# Redesigning a minibinder against a Cytophagales DUF3828 protein

The target was a DUF3828 domain-containing protein from Cytophagales.

Target sequence: MITSRLIPILLFFTLSCQTKPKQETQTASAAETVDSTASLAKRPGPDTPRSAADRLVRALYFEHNKTENPMREVKDRALVDQFFVKSTGDLIWNDAKATQGKINRSKINLLYNEPDASIKKTWVLPAVIGGSKAIVYVTFENKSKPEEMKVTMQQVAGRWRIADIQYPNGKSLTQLLN

Starting binder: SFEEEVFRDLVEFADFIGPDEEVDVDEFIDWFALVKGYDPEDPKFRKEMRRIVRRNEARLRAERAARRAAQ

Structure prediction before any mutation:
């Protein structure tokens, strides 16, 4: 694995490849914004490398499949905060502690908005990154029907965190928990 | 034992990522630390985890091959 080239080459290449932003500060800023938006609109290709963003999502969806999954019962606020931005973590935590939560976790898997029995063949795709934002698509089979979720992410203090999960039916985790 | 717990999770992790993807040992260690409550940046912990995974590489390959053949 030639990962050492990634760090110094990317930083050096970014500075070298920019048309010396000192002369085109506003244009460079606008171009970077458009490039970030265009990058987020694209799907990952077959050669797209794994990144910290999709590895976090993969860790979350793997942990949820285990028998003793803290996210299923939401007993550990620190663990929630390691995966989610604070505002989303607050929603998850408060719903889990409410007498009448918005999501019946004994029947509905929080990460899919589906019963556990319906869910098979989860696959987490490489992230599509645009600056400090990322999108990670997650696919699964819902009673043999292929489904796709859109996980939106933000970089917070140098670490990726999940902001929201958009379910196949158009609702999102944060919409359901508000 | 701790080593057997790690191996069981390693097999399940490899199964989840699929037969065509190489297991990134550092990704696995990061996951294990995150959900089990270890410090992922503790160099002694990471060194011990890498040693465990290395000792069990042949077992992992055999298990992955067996699961692939059963597919």

Every structure and binding effect described here was computed, not measured.

## 1. A62R

The first variant, A62R, altered a position on the binder's third helix that had no stable contact with the target. The predicted effect was neutral, and the starting design remained the current lead. The arginine found no lasting partner either, although the binder shifted and its E41 lost a salt bridge to target R159.

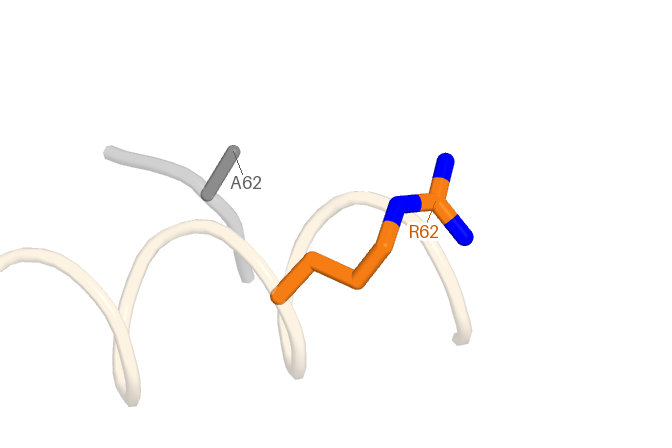
A62R, with the old side chain in gray and the new in orange; target residues, blue in close-ups, are too distant to appear here. The close-ups each come from a single predicted structure, whose polar contacts are dashed; only those that persist from model to model count as bonds in the text.

## 2. D9A and D24K

Binder D9 formed a salt bridge with target K66, and binder D24 another with target R55. Together, D9A and D24K were predicted to weaken binding greatly, and no reliable complex emerged. Removing two acids and placing a lysine near an arginine probably spoiled the charge match, though the two changes were not tested apart.

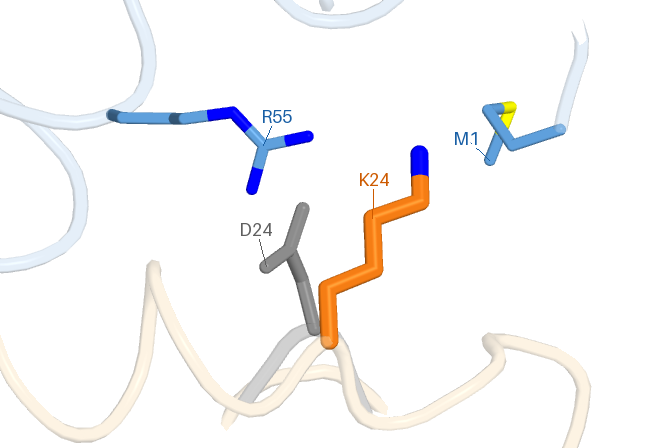
D24K, overlaid on the earlier pose, with target M1 and R55.

## 3. F13Y

F13Y added a hydroxyl to a first-helix ring that rested against target F62. This variant was inferior by the score, and its position on the target was uncertain. The hydroxyl may have been costly to bury in a nonpolar contact.

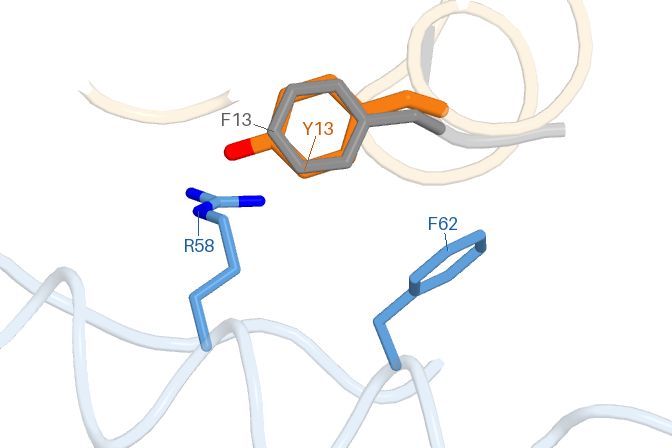
F13Y beside target R58 and F62.

## 4. F16I and I17Y

Further along that helix, binder F16 lay against target R58, Y61, F62 and T122, while its neighbor I17 touched target R58. The predicted effect of F16I with I17Y was strongly negative. The binder could not be placed with confidence. Either the loss of the ring at 16 or the extra bulk at 17 could have disturbed the fit.

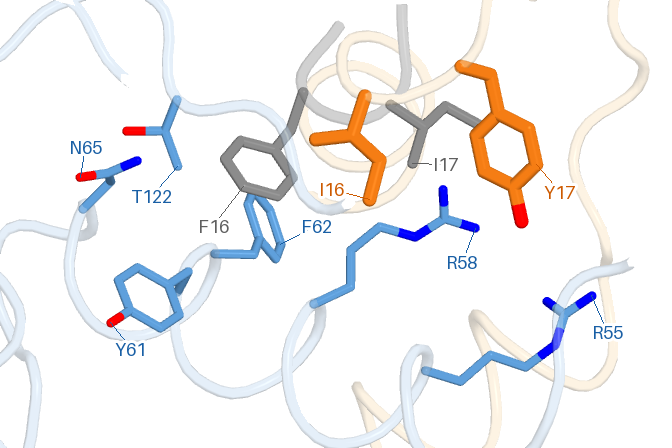
F16I and I17Y, overlaid on the earlier pose, near target R58, Y61, F62 and T122.

## 5. E27D

E27D shortened a second-helix glutamate that leaned on target R55 and formed salt bridges with both R55 and R58. The change was predicted to impair binding severely, leaving no dependable docking. Since the charge was preserved, reach was the likely problem: aspartate holds its carboxylate one carbon closer to the backbone.

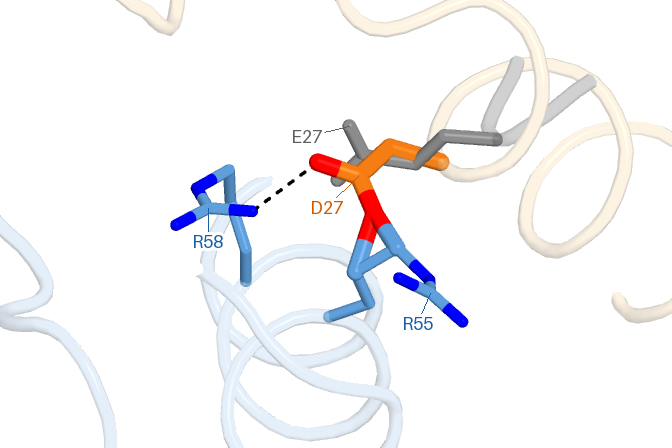
E27D with target R55 and R58.

## 6. F16V

F16V, made alone, put valine in place of the binder ring that touched target R58, Y61, F62 and T122. By the score it was far inferior, with no well-defined complex. A short, β-branched side chain probably could not reach across this surface, and valine is also a relatively poor helix former.

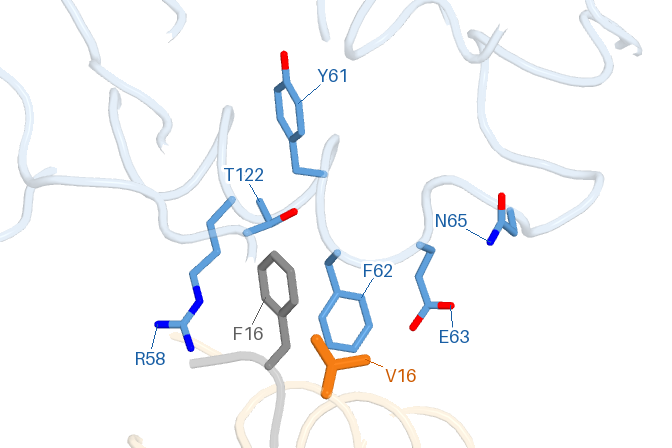
F16V among target residues including R58, Y61, F62 and T122.

## 7. E41Y and V53M

E41Y replaced a binder loop residue that formed a salt bridge with target R159, and V53M altered a third-helix residue with no regular target partner. The pair was predicted to strengthen binding and became the current lead.

Binder Y41 lay against target R159 and hydrogen-bonded to the backbone of target W160, while binder M53 still made no lasting contact. The binder also shifted, bringing its D26 and D30 against target R55 and its E27 against target R58. In exchange, binder F16 left target Y61 and T122, and binder I17 left target R58. The tyrosine, offering both a flat surface and a hydrogen-bonding group, was the more plausible contributor, but no variant isolated it.

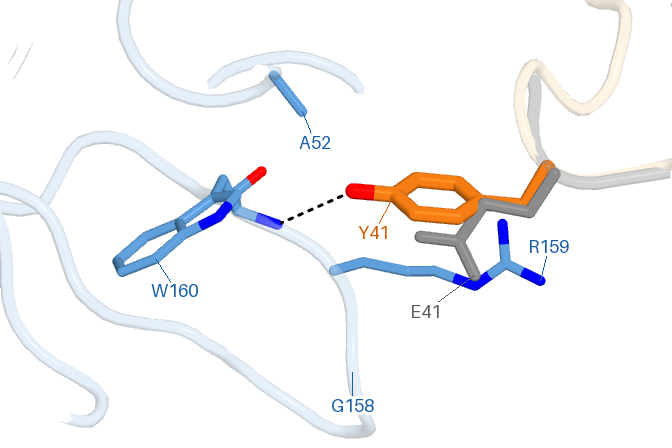
E41Y, with the old binder overlaid on the new pose, near target A52, G158, R159 and W160.

## 8. L34S

In the binder's second helix, L34 nestled against target L56, Q82 and F83. L34S was predicted to weaken binding sharply, and no trustworthy placement was found. Small, polar serine presumably left this largely hydrophobic patch unfilled.

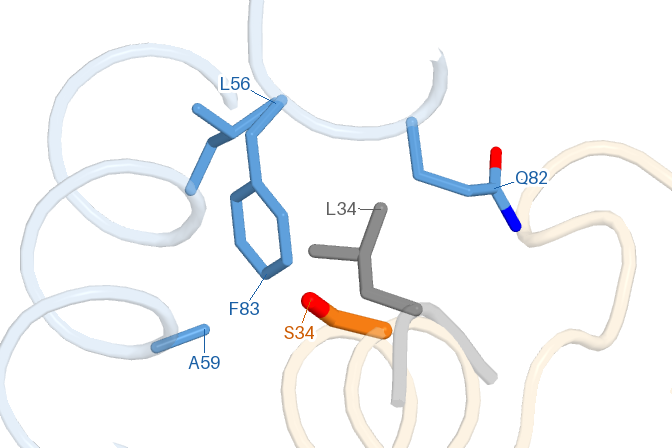
L34S, overlaid on the earlier pose, with target L56, A59, Q82 and F83.

## 9. E12D

E12D trimmed a binder glutamate that, in the current lead, formed a salt bridge with target K66. The predicted effect was large and negative, and the binding geometry became uncertain. As at binder position 27, the same charge on a shorter arm seemed insufficient. Aspartate's lower helix propensity may have added to the cost.

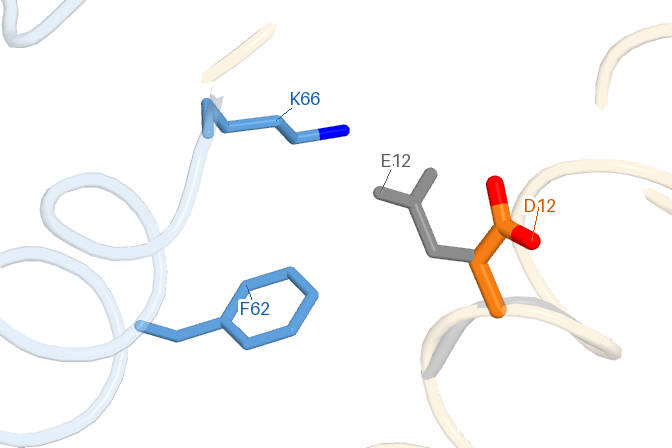
E12D, overlaid on the earlier pose, with target F62 and K66.

## 10. W31T

W31T exchanged the binder tryptophan lying over target A59 and F62 for a much smaller threonine. Predicted binding was essentially unchanged, and the change was not kept.

Threonine still touched both residues. The binder moved so that its F16 met target R58, Y61 and T122, while its D26 and D30 lost their packing against target R55, and its E27 against target R58. The full indole was apparently dispensable, perhaps because gains on one helix offset losses on the other.

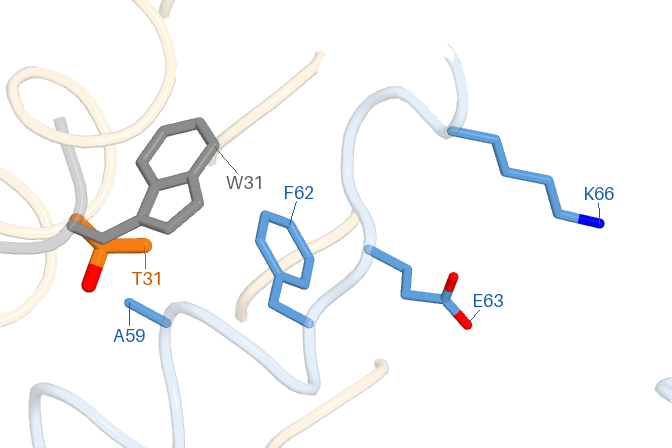
W31T with target A59, F62, E63 and K66.

## 11. W31F and V35K

Binder W31 covered target A59 and F62, and one turn away binder V35 touched target E63. Combining W31F with V35K gave a variant that was much inferior by the score and had no convincing bound arrangement. Lysine might have been expected to pair with target E63, but hydrophobic L79 and F83 also lay nearby on the target. Given that position 31 had tolerated threonine, a partly buried charge at 35 was the likelier cause, although the phenylalanine could not be cleared.

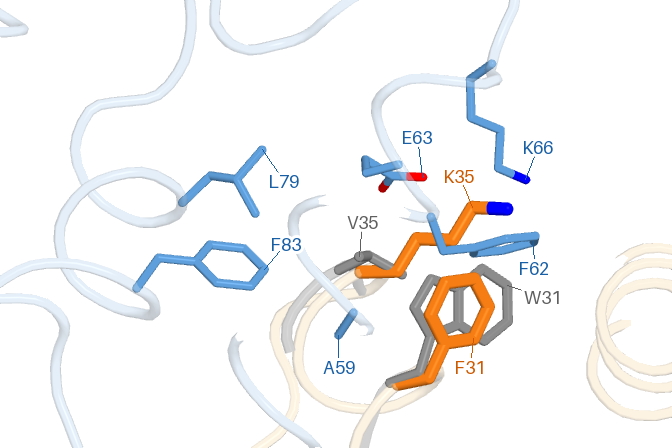
W31F and V35K, overlaid on the earlier pose, near target A59, F62, E63, L79 and F83.

## 12. D26E and E27H

D26E lengthened a binder acid resting on target R55. E27H replaced its neighbor, which lay against target R55 and R58 and formed a salt bridge with the latter. Together they were predicted to impair binding heavily, and the contacts could no longer be read reliably. Histidine lacks glutamate's negative charge, which would fit the sensitivity seen with E27D, but D26E may have contributed.

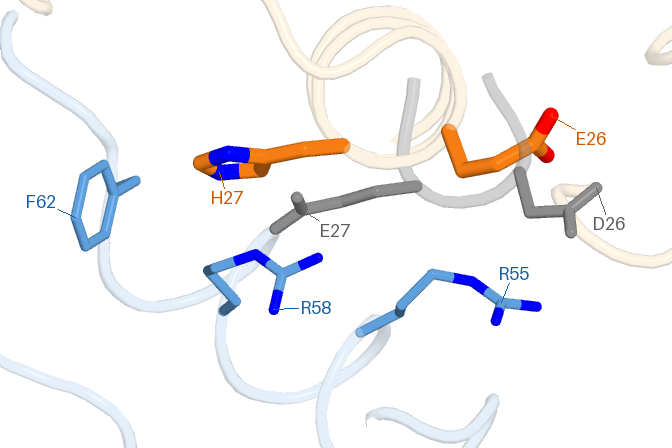
D26E and E27H with target R55, R58 and F62.

## 13. D39E

D39E extended a binder loop aspartate that formed a salt bridge with target R159. Here the predicted effect was negative. The glutamate held no consistent contact, and the binder shifted, gaining first-helix contacts with target R58 and T122 but losing second-helix packing against target R55 and R58. This loop seemed to need the shorter acid to position its charge.

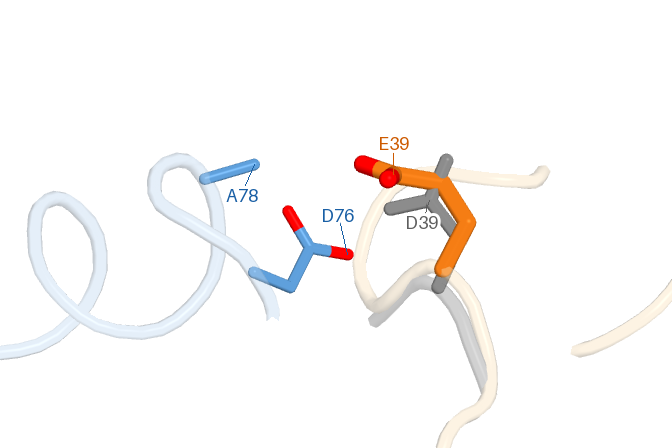
D39E, with the old binder overlaid on the new pose, near target D76 and A78.

## 14. V35I

V35I added one carbon to the binder side chain that touched target E63. It was predicted to improve binding and was carried forward. Isoleucine kept that contact and also reached target F83. The position appeared to reward a little more nonpolar bulk, consistent with the earlier suspicion about lysine.

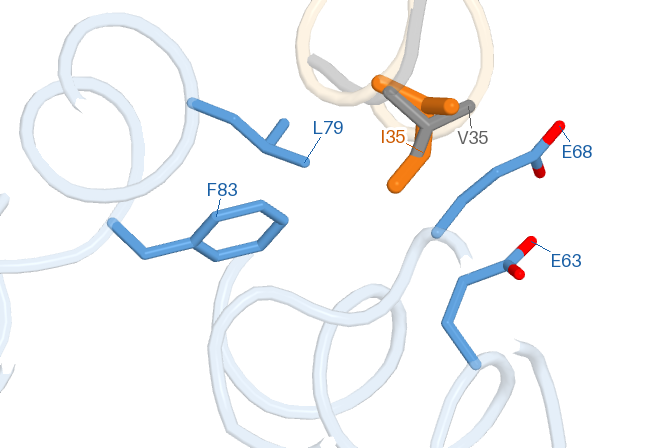
V35I with target E63, E68, L79 and F83.

## 15. F16W and L34Q

By now binder F16 touched only target F62, while binder L34 still sat against target L56, Q82 and F83. F16W with L34Q was predicted to weaken binding drastically, and no credible complex resulted. A polar residue at 34 echoed L34S and could have been enough to explain this, though tryptophan may also have crowded position 16.

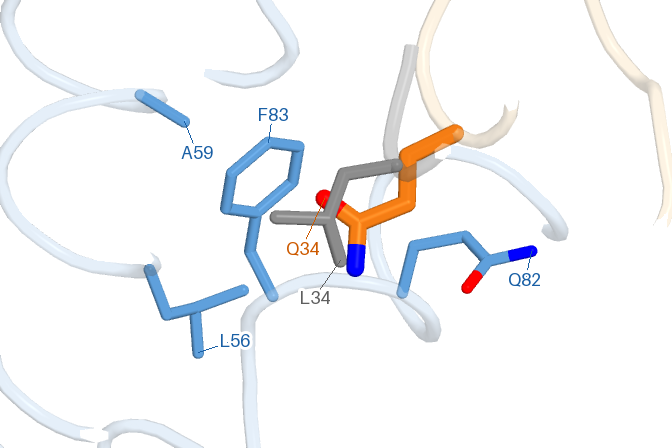
L34Q with target L56, A59, Q82 and F83.

## 16. F16M

F16M swapped the binder ring resting on target F62 for an unbranched, flexible side chain. The variant was far superior by the score and became the current lead.

Methionine kept the contact with target F62. Elsewhere, binder E21 gained a salt bridge to target R58, while binder D30 and W31 lost their packing against target R55 and F62, respectively. Methionine may have adapted to the surface better than a rigid ring or a short, branched chain, but the contacts alone did not explain so large a gain.

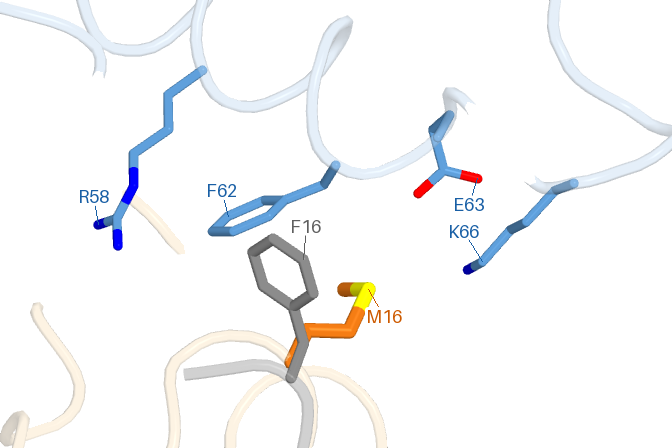
F16M with target R58, F62, E63 and K66.

## 17. D39Y

D39Y put tyrosine in place of the binder aspartate paired with target R159. The predicted effect was strongly negative, with no secure placement of the binder. Although tyrosine had been accommodated beside the same arginine at binder position 41, this result and D39E suggested that position 39 needed both a negative charge and a short side chain.

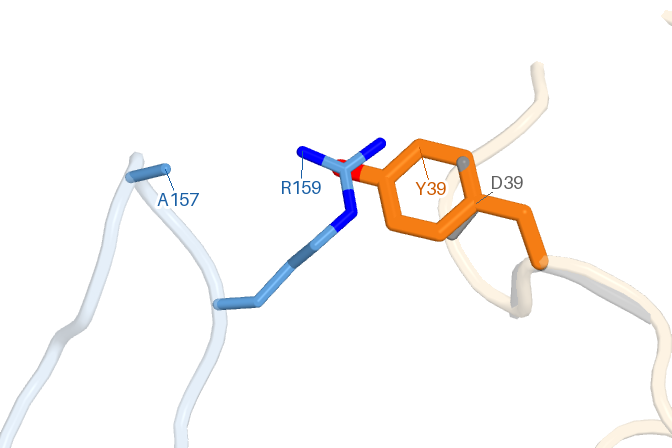
D39Y, overlaid on the earlier pose, with target A157 and R159.

## 18. D30P

Binder D30, within the second helix, formed a salt bridge with target R55. D30P was predicted to impair binding greatly, and the bound structure was left in doubt. Proline removes the charge and cannot donate a backbone hydrogen bond, so it may also have distorted a helix that carried much of the interface.

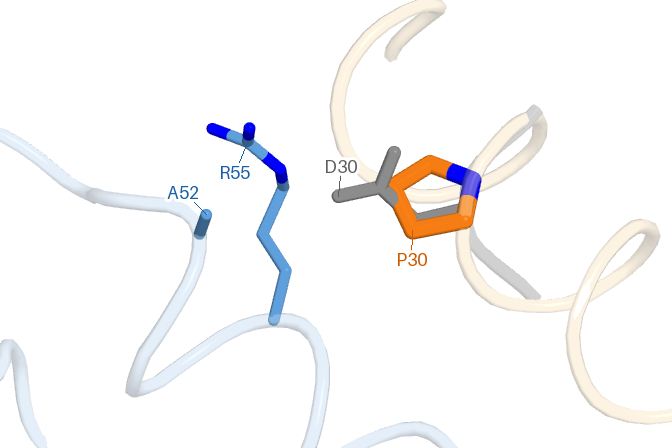
D30P, overlaid on the earlier pose, with target A52 and R55.

## The final design and what the target wants

The best design was variant 16, which carried F16M, V35I, E41Y and V53M. It was far superior to the start by the score, and its interface was predicted with confidence.

Final binder: SFEEEVFRDLVEFADMIGPDEEVDVDEFIDWFALIKGYDPYDPKFRKEMRRIMRRNEARLRAERAARRAAQ

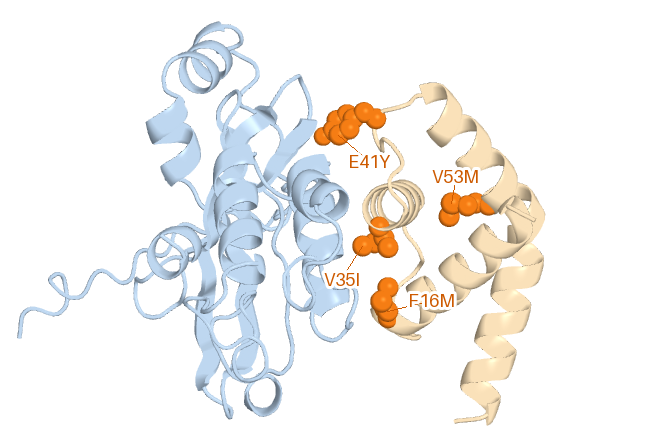
The final complex, with the target in pale blue, the binder in pale orange and side chains that differ from the start as orange spheres.

The predictions favored nonpolar side chains on two patches of the target. Around target F62, they preferred phenylalanine at binder position 13 and flexible methionine at 16, supported by binder I17. Around target L56 and F83, they preferred leucine at binder position 34 and isoleucine at 35, with the nearby binder backbone hydrogen-bonding to target Q82. Binder position 31 tolerated a much smaller residue.

They also favored acids of suitable length opposite the target's basic residues: binder E12 for target K66, binder E21 and E27 for target R58, binder D30 for target R55, and binder D39 for target R159. Binder Y41 added contacts with target R159 and W160, although its predicted benefit was seen only together with V53M.

The predictions argued against shortening the binder's glutamates at 12 and 27, lengthening or removing its acid at 39, and placing tyrosine at 13, valine at 16, proline at 30 or a polar side chain at 34. Lysines at 24 and 35 were also suspect, though each was tried only alongside another change.